# Mutating a nanobody against a Sulfolobales nucleotidyl transferase domain

The nanobody covers a surface where helices, strands and loops meet, mixing hydrophobic side chains with acidic ones. This surface belongs to a polymerase nucleotidyl transferase domain-containing protein from Sulfolobales. Nothing here is measured: all structures and binding effects are computational predictions.

Target sequence: MVKSKSAIESQKRMEELVRDTVYRLNERFPLREVYVFGSRARGDYKDTSDIDLIFVVDGMKDVGIIERMEAISPFIRGDVDFVVISPEEKEGHKLMKGARKVWGRGEGFLGLPVDRSD

Starting nanobody: EVQLVESGGGLVQPGGSLRLSCAASGRTSRIFVYGWFRQAPGKGRELVASIYGKLGFTYYPDSVEGRFTISRDNAKRMVYLQMNSLRAEDTAVYYCAARRPGAPPDDYQYWGQGTQVTVSS

Predicted structure:
Amino acid sequence: MVKSKSAIESQKRMEELVRDTVYRLNERFPLREVYVFGSRARGDYKDTSDIDLIFVVDGMKDVGIIERMEAISPFIRGDVDFVVISPEEKEGHKLMKGARKVWGRGEGFLGLPVDRSD
Amino acid sequence: EVQLVESGGGLVQPGGSLRLSCAASGRTSRIFVYGWFRQAPGKGRELVASIYGKLGFTYYPDSVEGRFTISRDNAKRMVYLQMNSLRAEDTAVYYCAARRPGAPPDDYQYWGQGTQVTVSS
Repeated sequence: MVKSKSAIESQKRMEELVRDTVYRLNERFPLREVYVFGSRARGDYKDTSDIDLIFVVDGMKDVGIIERMEAISPFIRGDVDFVVISPEEKEGHKLMKGARKVWGRGEGFLGLPVDRSD
Repeated sequence: EVQLVESGGGLVQPGGSLRLSCAASGRTSRIFVYGWFRQAPGKGRELVASIYGKLGFTYYPDSVEGRFTISRDNAKRMVYLQMNSLRAEDTAVYYCAARRPGAPPDDYQYWGQGTQVTVSS
């Protein structure tokens, strides 16, 4: 059962997970932006829900999707499901609809959405 | 800890179809890839399908491409293998397997007990 207070604490825990993941990836990859999608972008997540992330990484346009995921997976810890796209792929990408930016190079961490969906 | 239990194997005629199921339990949120493997008598174990992440990107070797389809139902914690146009050479024990993030592509940590598929006239 998901409770309001428990859901808020779950989102804060997920913010720490995202921040740690970004720091690890940014040491090894030209990470440009990170977005949340799925239930945590919509606000209908449960305490036990994974966090669904889009990593926007320079230099990936000629790398197959599975190869991108394999390259990133060693740096993923915890309950994160993800996809990797290149900046050139953002416009028109299906997952970007409803996705919310949570980190940007030069912008820092922007936080996870709490109650909104678009 | 993840546990995998296969079902749906059996005897089928050439050209027939079977659907295998894999029930996953435990901490399945940490699984990066589910795979179906098979092992025929006297042969090594070979991958016949794999599915990555929640978005479900799939891979198939040439031997089964177009005939086999892997899918998953995340809510039910099920992974399926739909096998169509079966041939005698598809006869094998089929295993469901799962791999965590960071493991080498050939290093699956969790395995089911296997289910026999026999394709015979």

Numbering is sequential along each chain, rather than by an antibody scheme. Every mutation is in the binder and is made on the running best, initially the starting nanobody.

## S29L

In CDR1, S29 hydrogen-bonds to target D79. Following S29L, the complex shows impaired predicted binding, and the starting design stays. The variant cannot be placed reliably on the target. A bulky, nonpolar leucine may sit poorly beside the acidic loop.

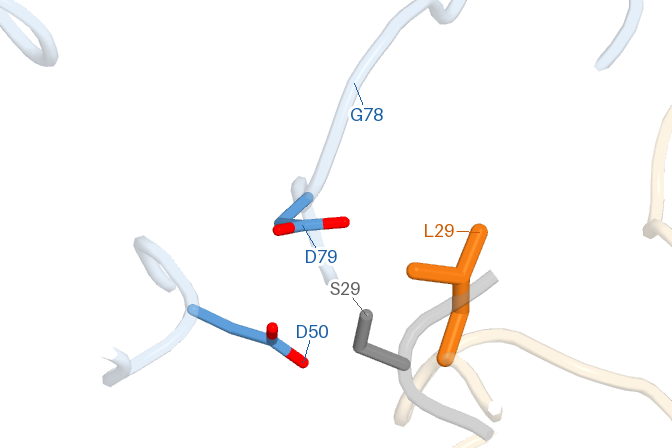
S29L, laid onto the earlier pose near target D50, G78 and D79, with the old side chain gray, the new one orange and target residues blue. The close-ups each come from a single predicted structure, whose polar contacts are dashed; the discussion ignores those that don't recur across predictions.

## F32L and G102P

F32 in CDR1 rests against target M69, S73 and F82, while the backbone of G102 in CDR3 hydrogen-bonds to target S73. The F32L/G102P variant is predicted to bind less avidly than the running best and is dropped. Its pose is uncertain. Leucine offers less surface than phenylalanine, and proline restricts the backbone and lacks an amide hydrogen, so either could be responsible.

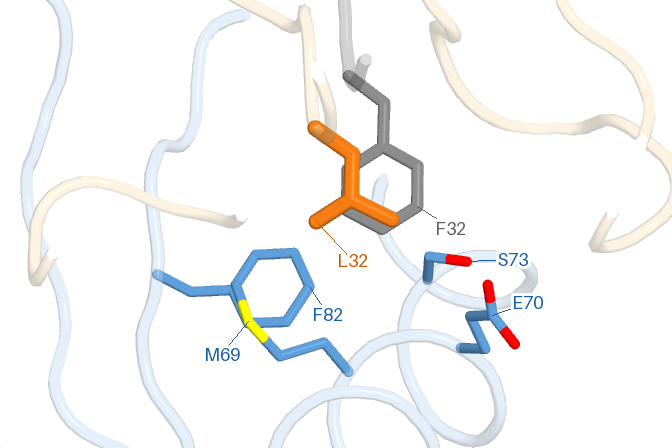
F32L beside target M69, E70, S73 and F82.

## R100K and P105G

In CDR3, R100 has no persistent target contact and P105 only grazes target E70. Given R100K and P105G, the model expects diminished binding, so neither is kept. No dependable pose emerges. The old contacts explain little, although exchanging proline for glycine could loosen the loop.

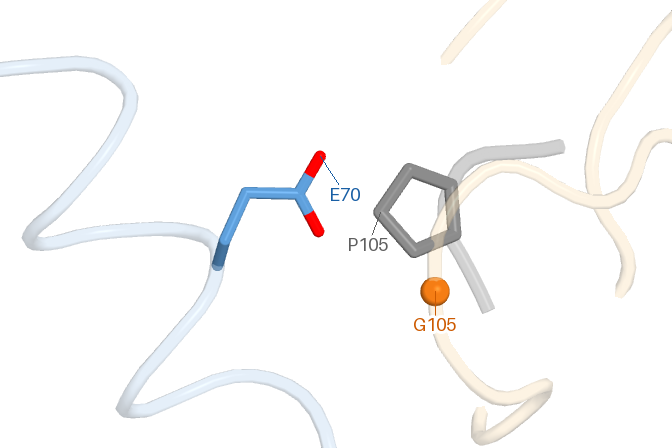
P105G, laid onto the earlier pose near target E70.

## F57Y

F57 in CDR2 lies against target I65, I66, M69 and V83. The F57Y variant is predicted to bind better and becomes the running best. Tyrosine keeps the helix contacts with I65, I66 and M69, though not V83 in this model. Its ring evidently still suits the hydrophobic patch, but no new contact explains the gain.

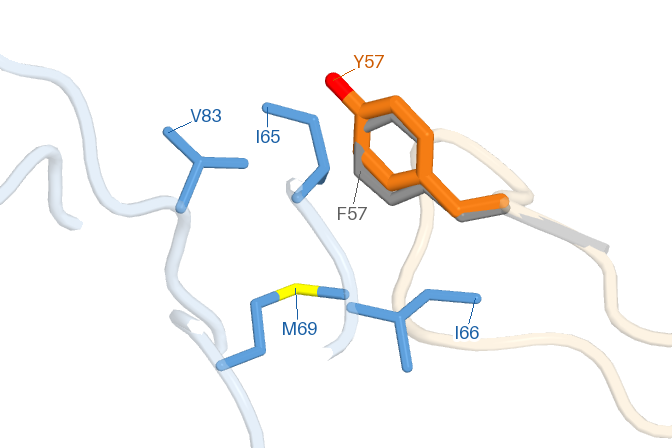
F57Y among target I65, I66, M69 and V83.

## R30S and Y59H

R30 in CDR1 forms a salt bridge with target D79, and Y59 in CDR2 brushes target I66. With R30S and Y59H, the binder is predicted to bind more readily, and both are carried forward. S30 only skims D79, while H59 stays in light contact with I66. The salt bridge appears dispensable, but the contacts do not reveal why the pair helps.

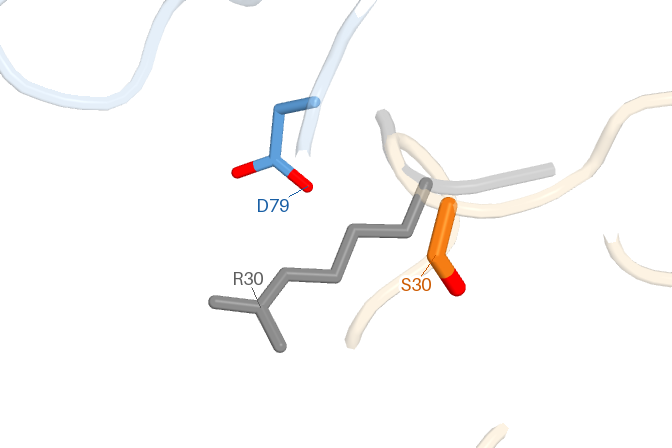
R30S near target D79.

## F32L

F32 now touches target M69, E70, S73 and F82. Following F32L alone, predicted binding is impaired, and phenylalanine stays. Of those partners, leucine retains only F82. The broad ring seems necessary to reach both the target's helix and its neighboring strand.

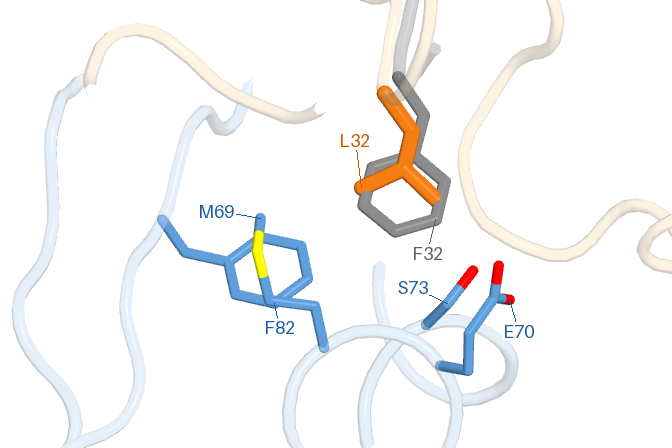
F32L with target M69, E70, S73 and F82.

## K54Q and L55I

In CDR2, K54 forms salt bridges with target D50 and D52, lies against target D81 and hydrogen-bonds to it through the backbone. L55 contacts target V83 and L95. The K54Q/L55I variant is expected to bind far less avidly and is discarded. Its position on the target is unresolved. Neutral glutamine cannot form salt bridges, a plausible cause, but isoleucine's different branching may also contribute.

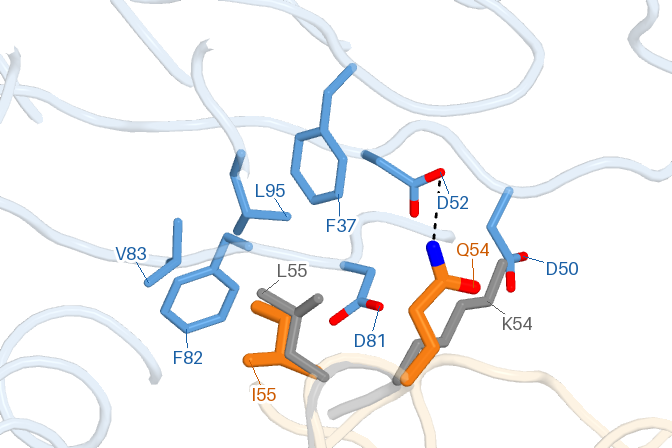
K54Q and L55I near target F37, D50, D52, D81, V83 and L95.

## Y52V

Y52 in CDR2 covers target I66, M69 and E70 and hydrogen-bonds to E70. Given Y52V, the model expects greatly diminished binding, so the running best stands. The variant finds no trustworthy pose. Valine is probably too short to cover this stretch of helix.

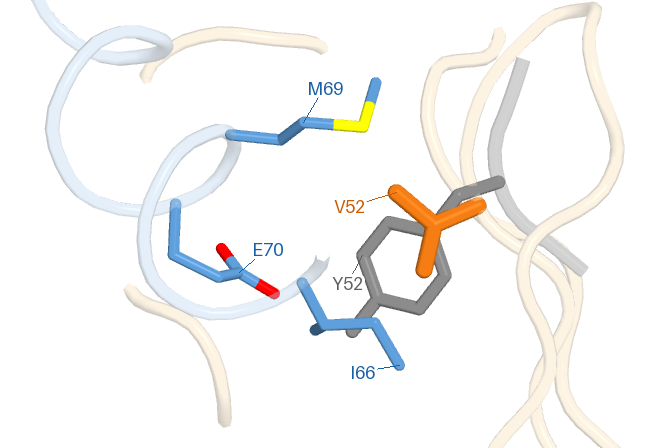
Y52V facing target I66, M69 and E70.

## F32M and Y52I

Binder F32 and Y52 both meet target M69 and E70, with F32 extending to S73 and F82, and Y52 to I66. The F32M/Y52I variant is predicted to bind much worse and is set aside. It cannot be positioned with confidence. Both replacements are hydrophobic, suggesting that hydrophobicity alone is insufficient, though their effects cannot be separated.

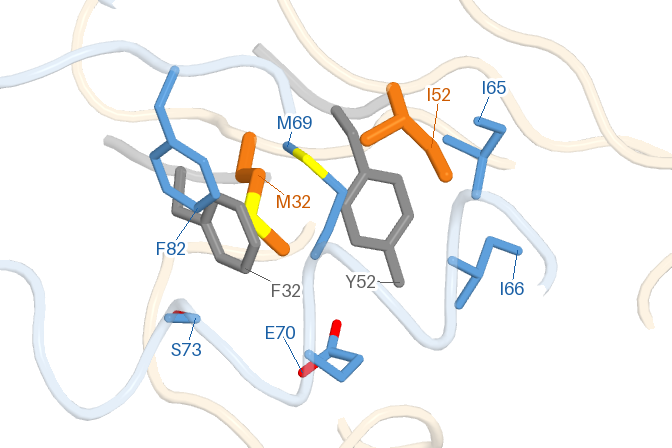
F32M and Y52I near target I66, M69, E70, S73 and F82.

## T58P

T58 in CDR2 makes only glancing contact with target I66. Carrying T58P, the binder is expected to bind more readily and becomes the running best. Proline has no lasting target contact. Any benefit is presumably indirect, perhaps from stiffening the backbone beside binder Y57.

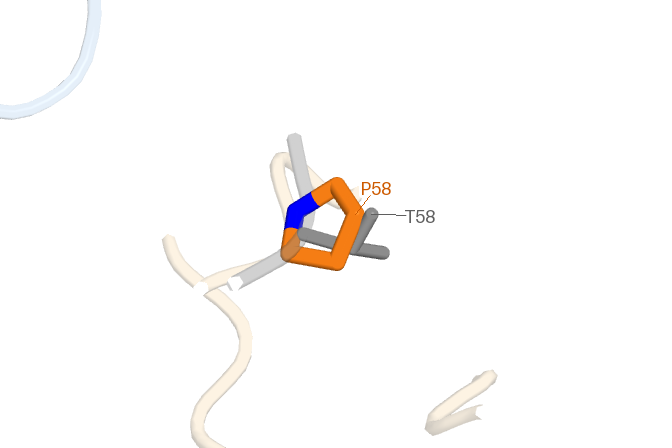
T58P, with no target residue close enough to draw.

## Y52W

Y52 still lies across target I66, M69 and E70, hydrogen-bonding to E70. Following Y52W, predicted binding is severely impaired, and the mutation is rejected. Tryptophan touches the same residues without the hydrogen bond, while binder F32 loses target S73 and gains D81. The larger ring may disturb the packing nearby.

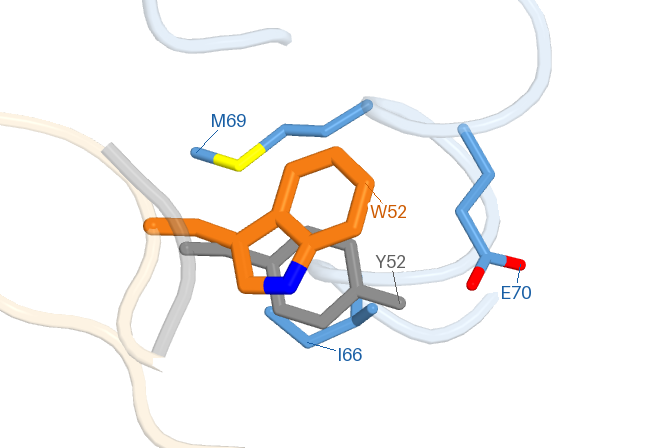
Y52W against target I66, M69 and E70.

## P101N and A103Y

In CDR3, P101 leans on target I76, and A103 has no regular partner on the target. The P101N/A103Y variant is predicted to bind more avidly, and both mutations are kept. N101 preserves the I76 contact and adds hydrogen bonds to target S73 and the backbone of V80, while Y103 makes no consistent contact. Asparagine's amide, which can both donate and accept hydrogen bonds, offers an explanation, but neither mutation is tested alone.

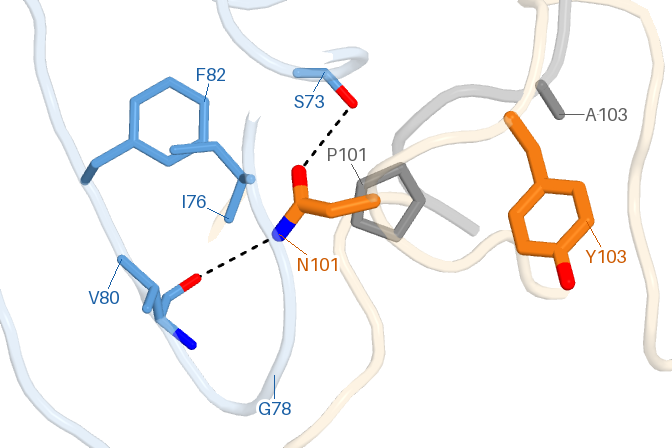
P101N and A103Y with target S73, I76, G78, V80 and F82.

## S29P

S29 touches and hydrogen-bonds to target D79. Given S29P, the model expects essentially unaltered binding, so the running best keeps serine. Proline hardly reaches D79, and binder R27 loses its salt bridge there. However, binder S30 now contacts D79 and hydrogen-bonds to it and to the target's V80 backbone. This rearrangement may compensate, so the earlier leucine penalty need not reflect the missing hydroxyl alone.

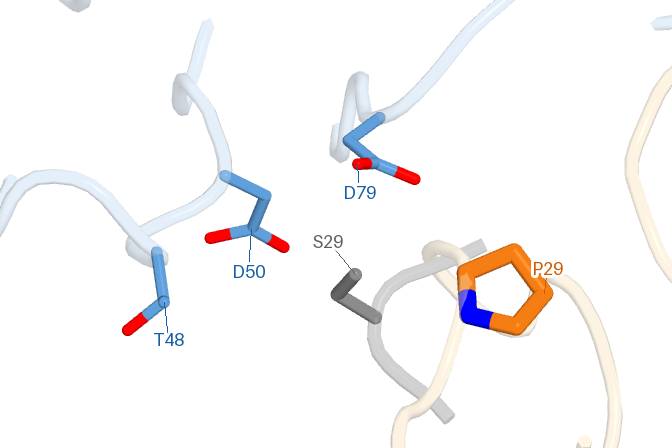
S29P near target T48, D50 and D79.

## L55D and Y57F

Here L55 contacts target F37 and L95, and Y57 contacts target I65, M69 and V83. The L55D/Y57F variant is expected to bind far worse and is dropped. No convincing pose is found. Phenylalanine at 57 was compatible with a well-defined interface at the start, so suspicion falls on aspartate, which brings negative charge to a hydrophobic patch near the target's acids.

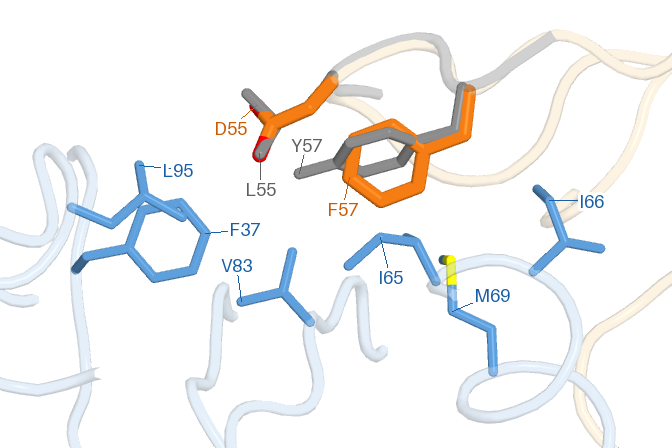
L55D and Y57F, laid onto the earlier pose near target F37, I65, M69, V83 and L95.

## Y52F

Y52 spans target I66, M69 and E70, with a hydrogen bond to E70. With Y52F, the binder is predicted to bind more readily and becomes the running best. Phenylalanine keeps the packing and gives up the hydrogen bond. Binder F32 gains target D81, binder H59 settles against I66, and binder G102 trades a hydrogen bond to S73 for a backbone-to-backbone one with I76. Alongside the valine and tryptophan results, this suggests that ring size and shape matter more than the hydroxyl.

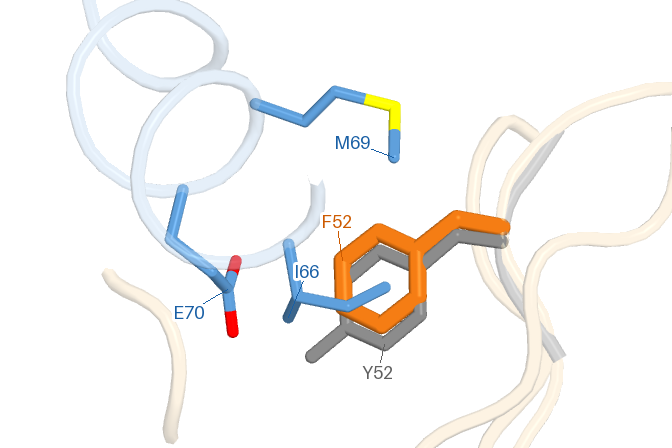
Y52F against target I66, M69 and E70.

## F32R and R99I

F32 sits against target M69, S73, D81 and F82, and R99 in CDR3 forms a salt bridge with target E70. Following F32R and R99I, predicted binding is heavily impaired, and neither is kept. The binding geometry becomes uncertain. Placing charge in a largely hydrophobic site and removing a salt bridge could each be costly.

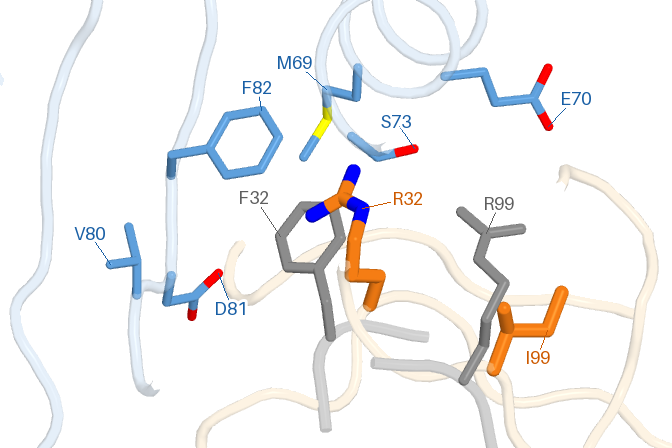
F32R and R99I near target M69, E70, S73, D81 and F82.

## H59Y

H59 rests on target I66. The H59Y variant is predicted to bind about as well as the running best, which retains histidine. Tyrosine makes the same contact, so either ring seems adequate. This hints that R30S drove the earlier paired gain, although the background has since changed.

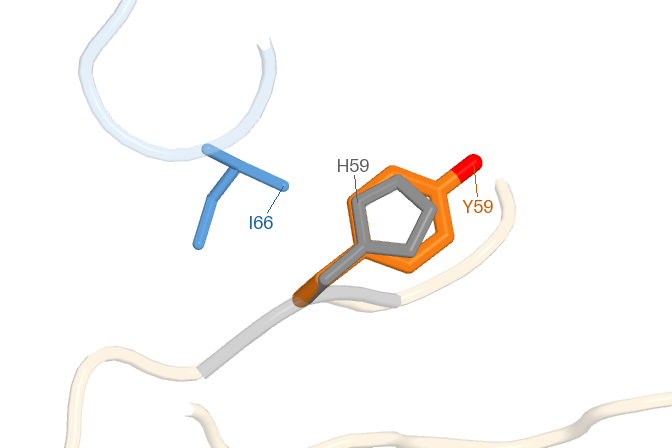
H59Y beside target I66.

## F32L with F52 in place

F32 contacts target M69, S73, D81 and F82. Given F32L in this background, the model expects sharply diminished binding, and phenylalanine remains. Leucine keeps only M69 and F82. Binder L55 shifts from target F37 to V83, binder Y57 loses V83, and binder N101 loses its hydrogen bond to S73. Binder G102 gains a bond to S73 and binder S29 moves against D79, apparently without compensating. The ring at 32 may help position the surrounding loops.

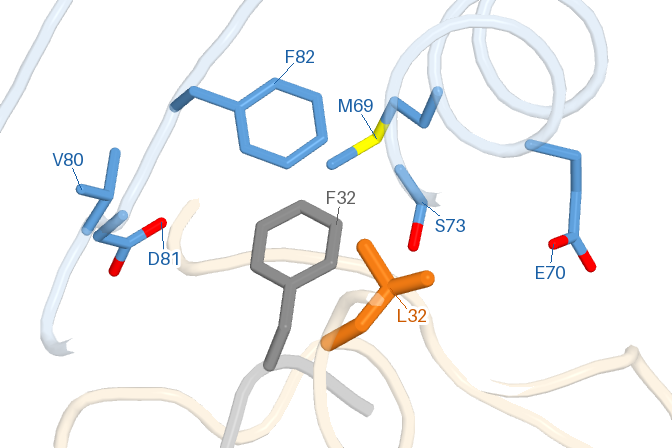
F32L near target M69, E70, S73, V80, D81 and F82.

## Y103R

Y103 now lightly touches target P74. The Y103R variant is predicted to bind worse and is not adopted. Arginine finds no stable partner, despite the target's acidic residues. So marginal a contact hardly explains the decline, but tyrosine may contribute more than its contacts suggest.

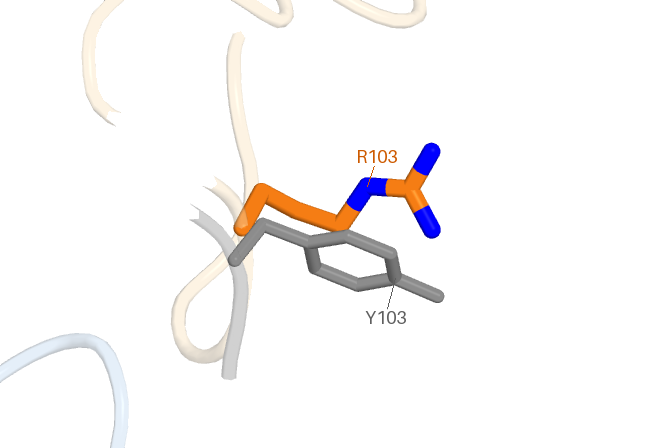
Y103R, with no target residue close enough to draw.

## The final design

The overall best carries R30S, Y52F, F57Y, T58P, Y59H, P101N and A103Y. It has a confidently modelled interface and is predicted to bind far better than the starting nanobody.

Final nanobody: EVQLVESGGGLVQPGGSLRLSCAASGRTSSIFVYGWFRQAPGKGRELVASIFGKLGYPHYPDSVEGRFTISRDNAKRMVYLQMNSLRAEDTAVYYCAARRNGYPPDDYQYWGQGTQVTVSS

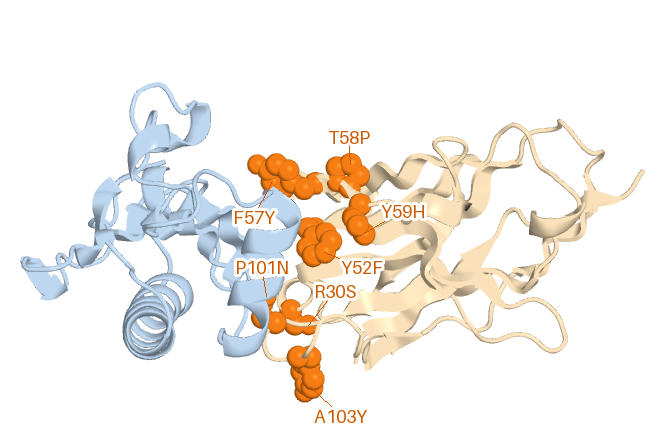
The final complex, with the target pale blue, the binder pale orange and side chains that differ from the start as orange spheres.

## What this target wants

The predictions favor an aromatic center around target M69. Binder F32 bridges the helix and strand, F52 covers target I66, M69 and E70, and Y57 reaches target I65, M69 and V83. Phenylalanine is preferred at 32 and 52, and tyrosine at 57. Hydrophobic L55 extends this surface to target F37 and L95.

Around that center, the models favor complementary polar groups. Binder K54 pairs with target D50 and D52, R99 with E70, and R27 and S29 with D79, although the D79 contacts seem adaptable. In CDR3, N101 and the G102 backbone hydrogen-bond around target S73, I76 and V80. Proline at binder position 58 and tyrosine at 103 are favored despite little direct contact.

The predictions argue against leucine at binder positions 29 or 32, valine or tryptophan at 52, and arginine at 103. On the weaker evidence of paired mutations, they also discourage removing the positive charge at 54 or 99, adding charge at 32 or 55, and replacing G102 or P105.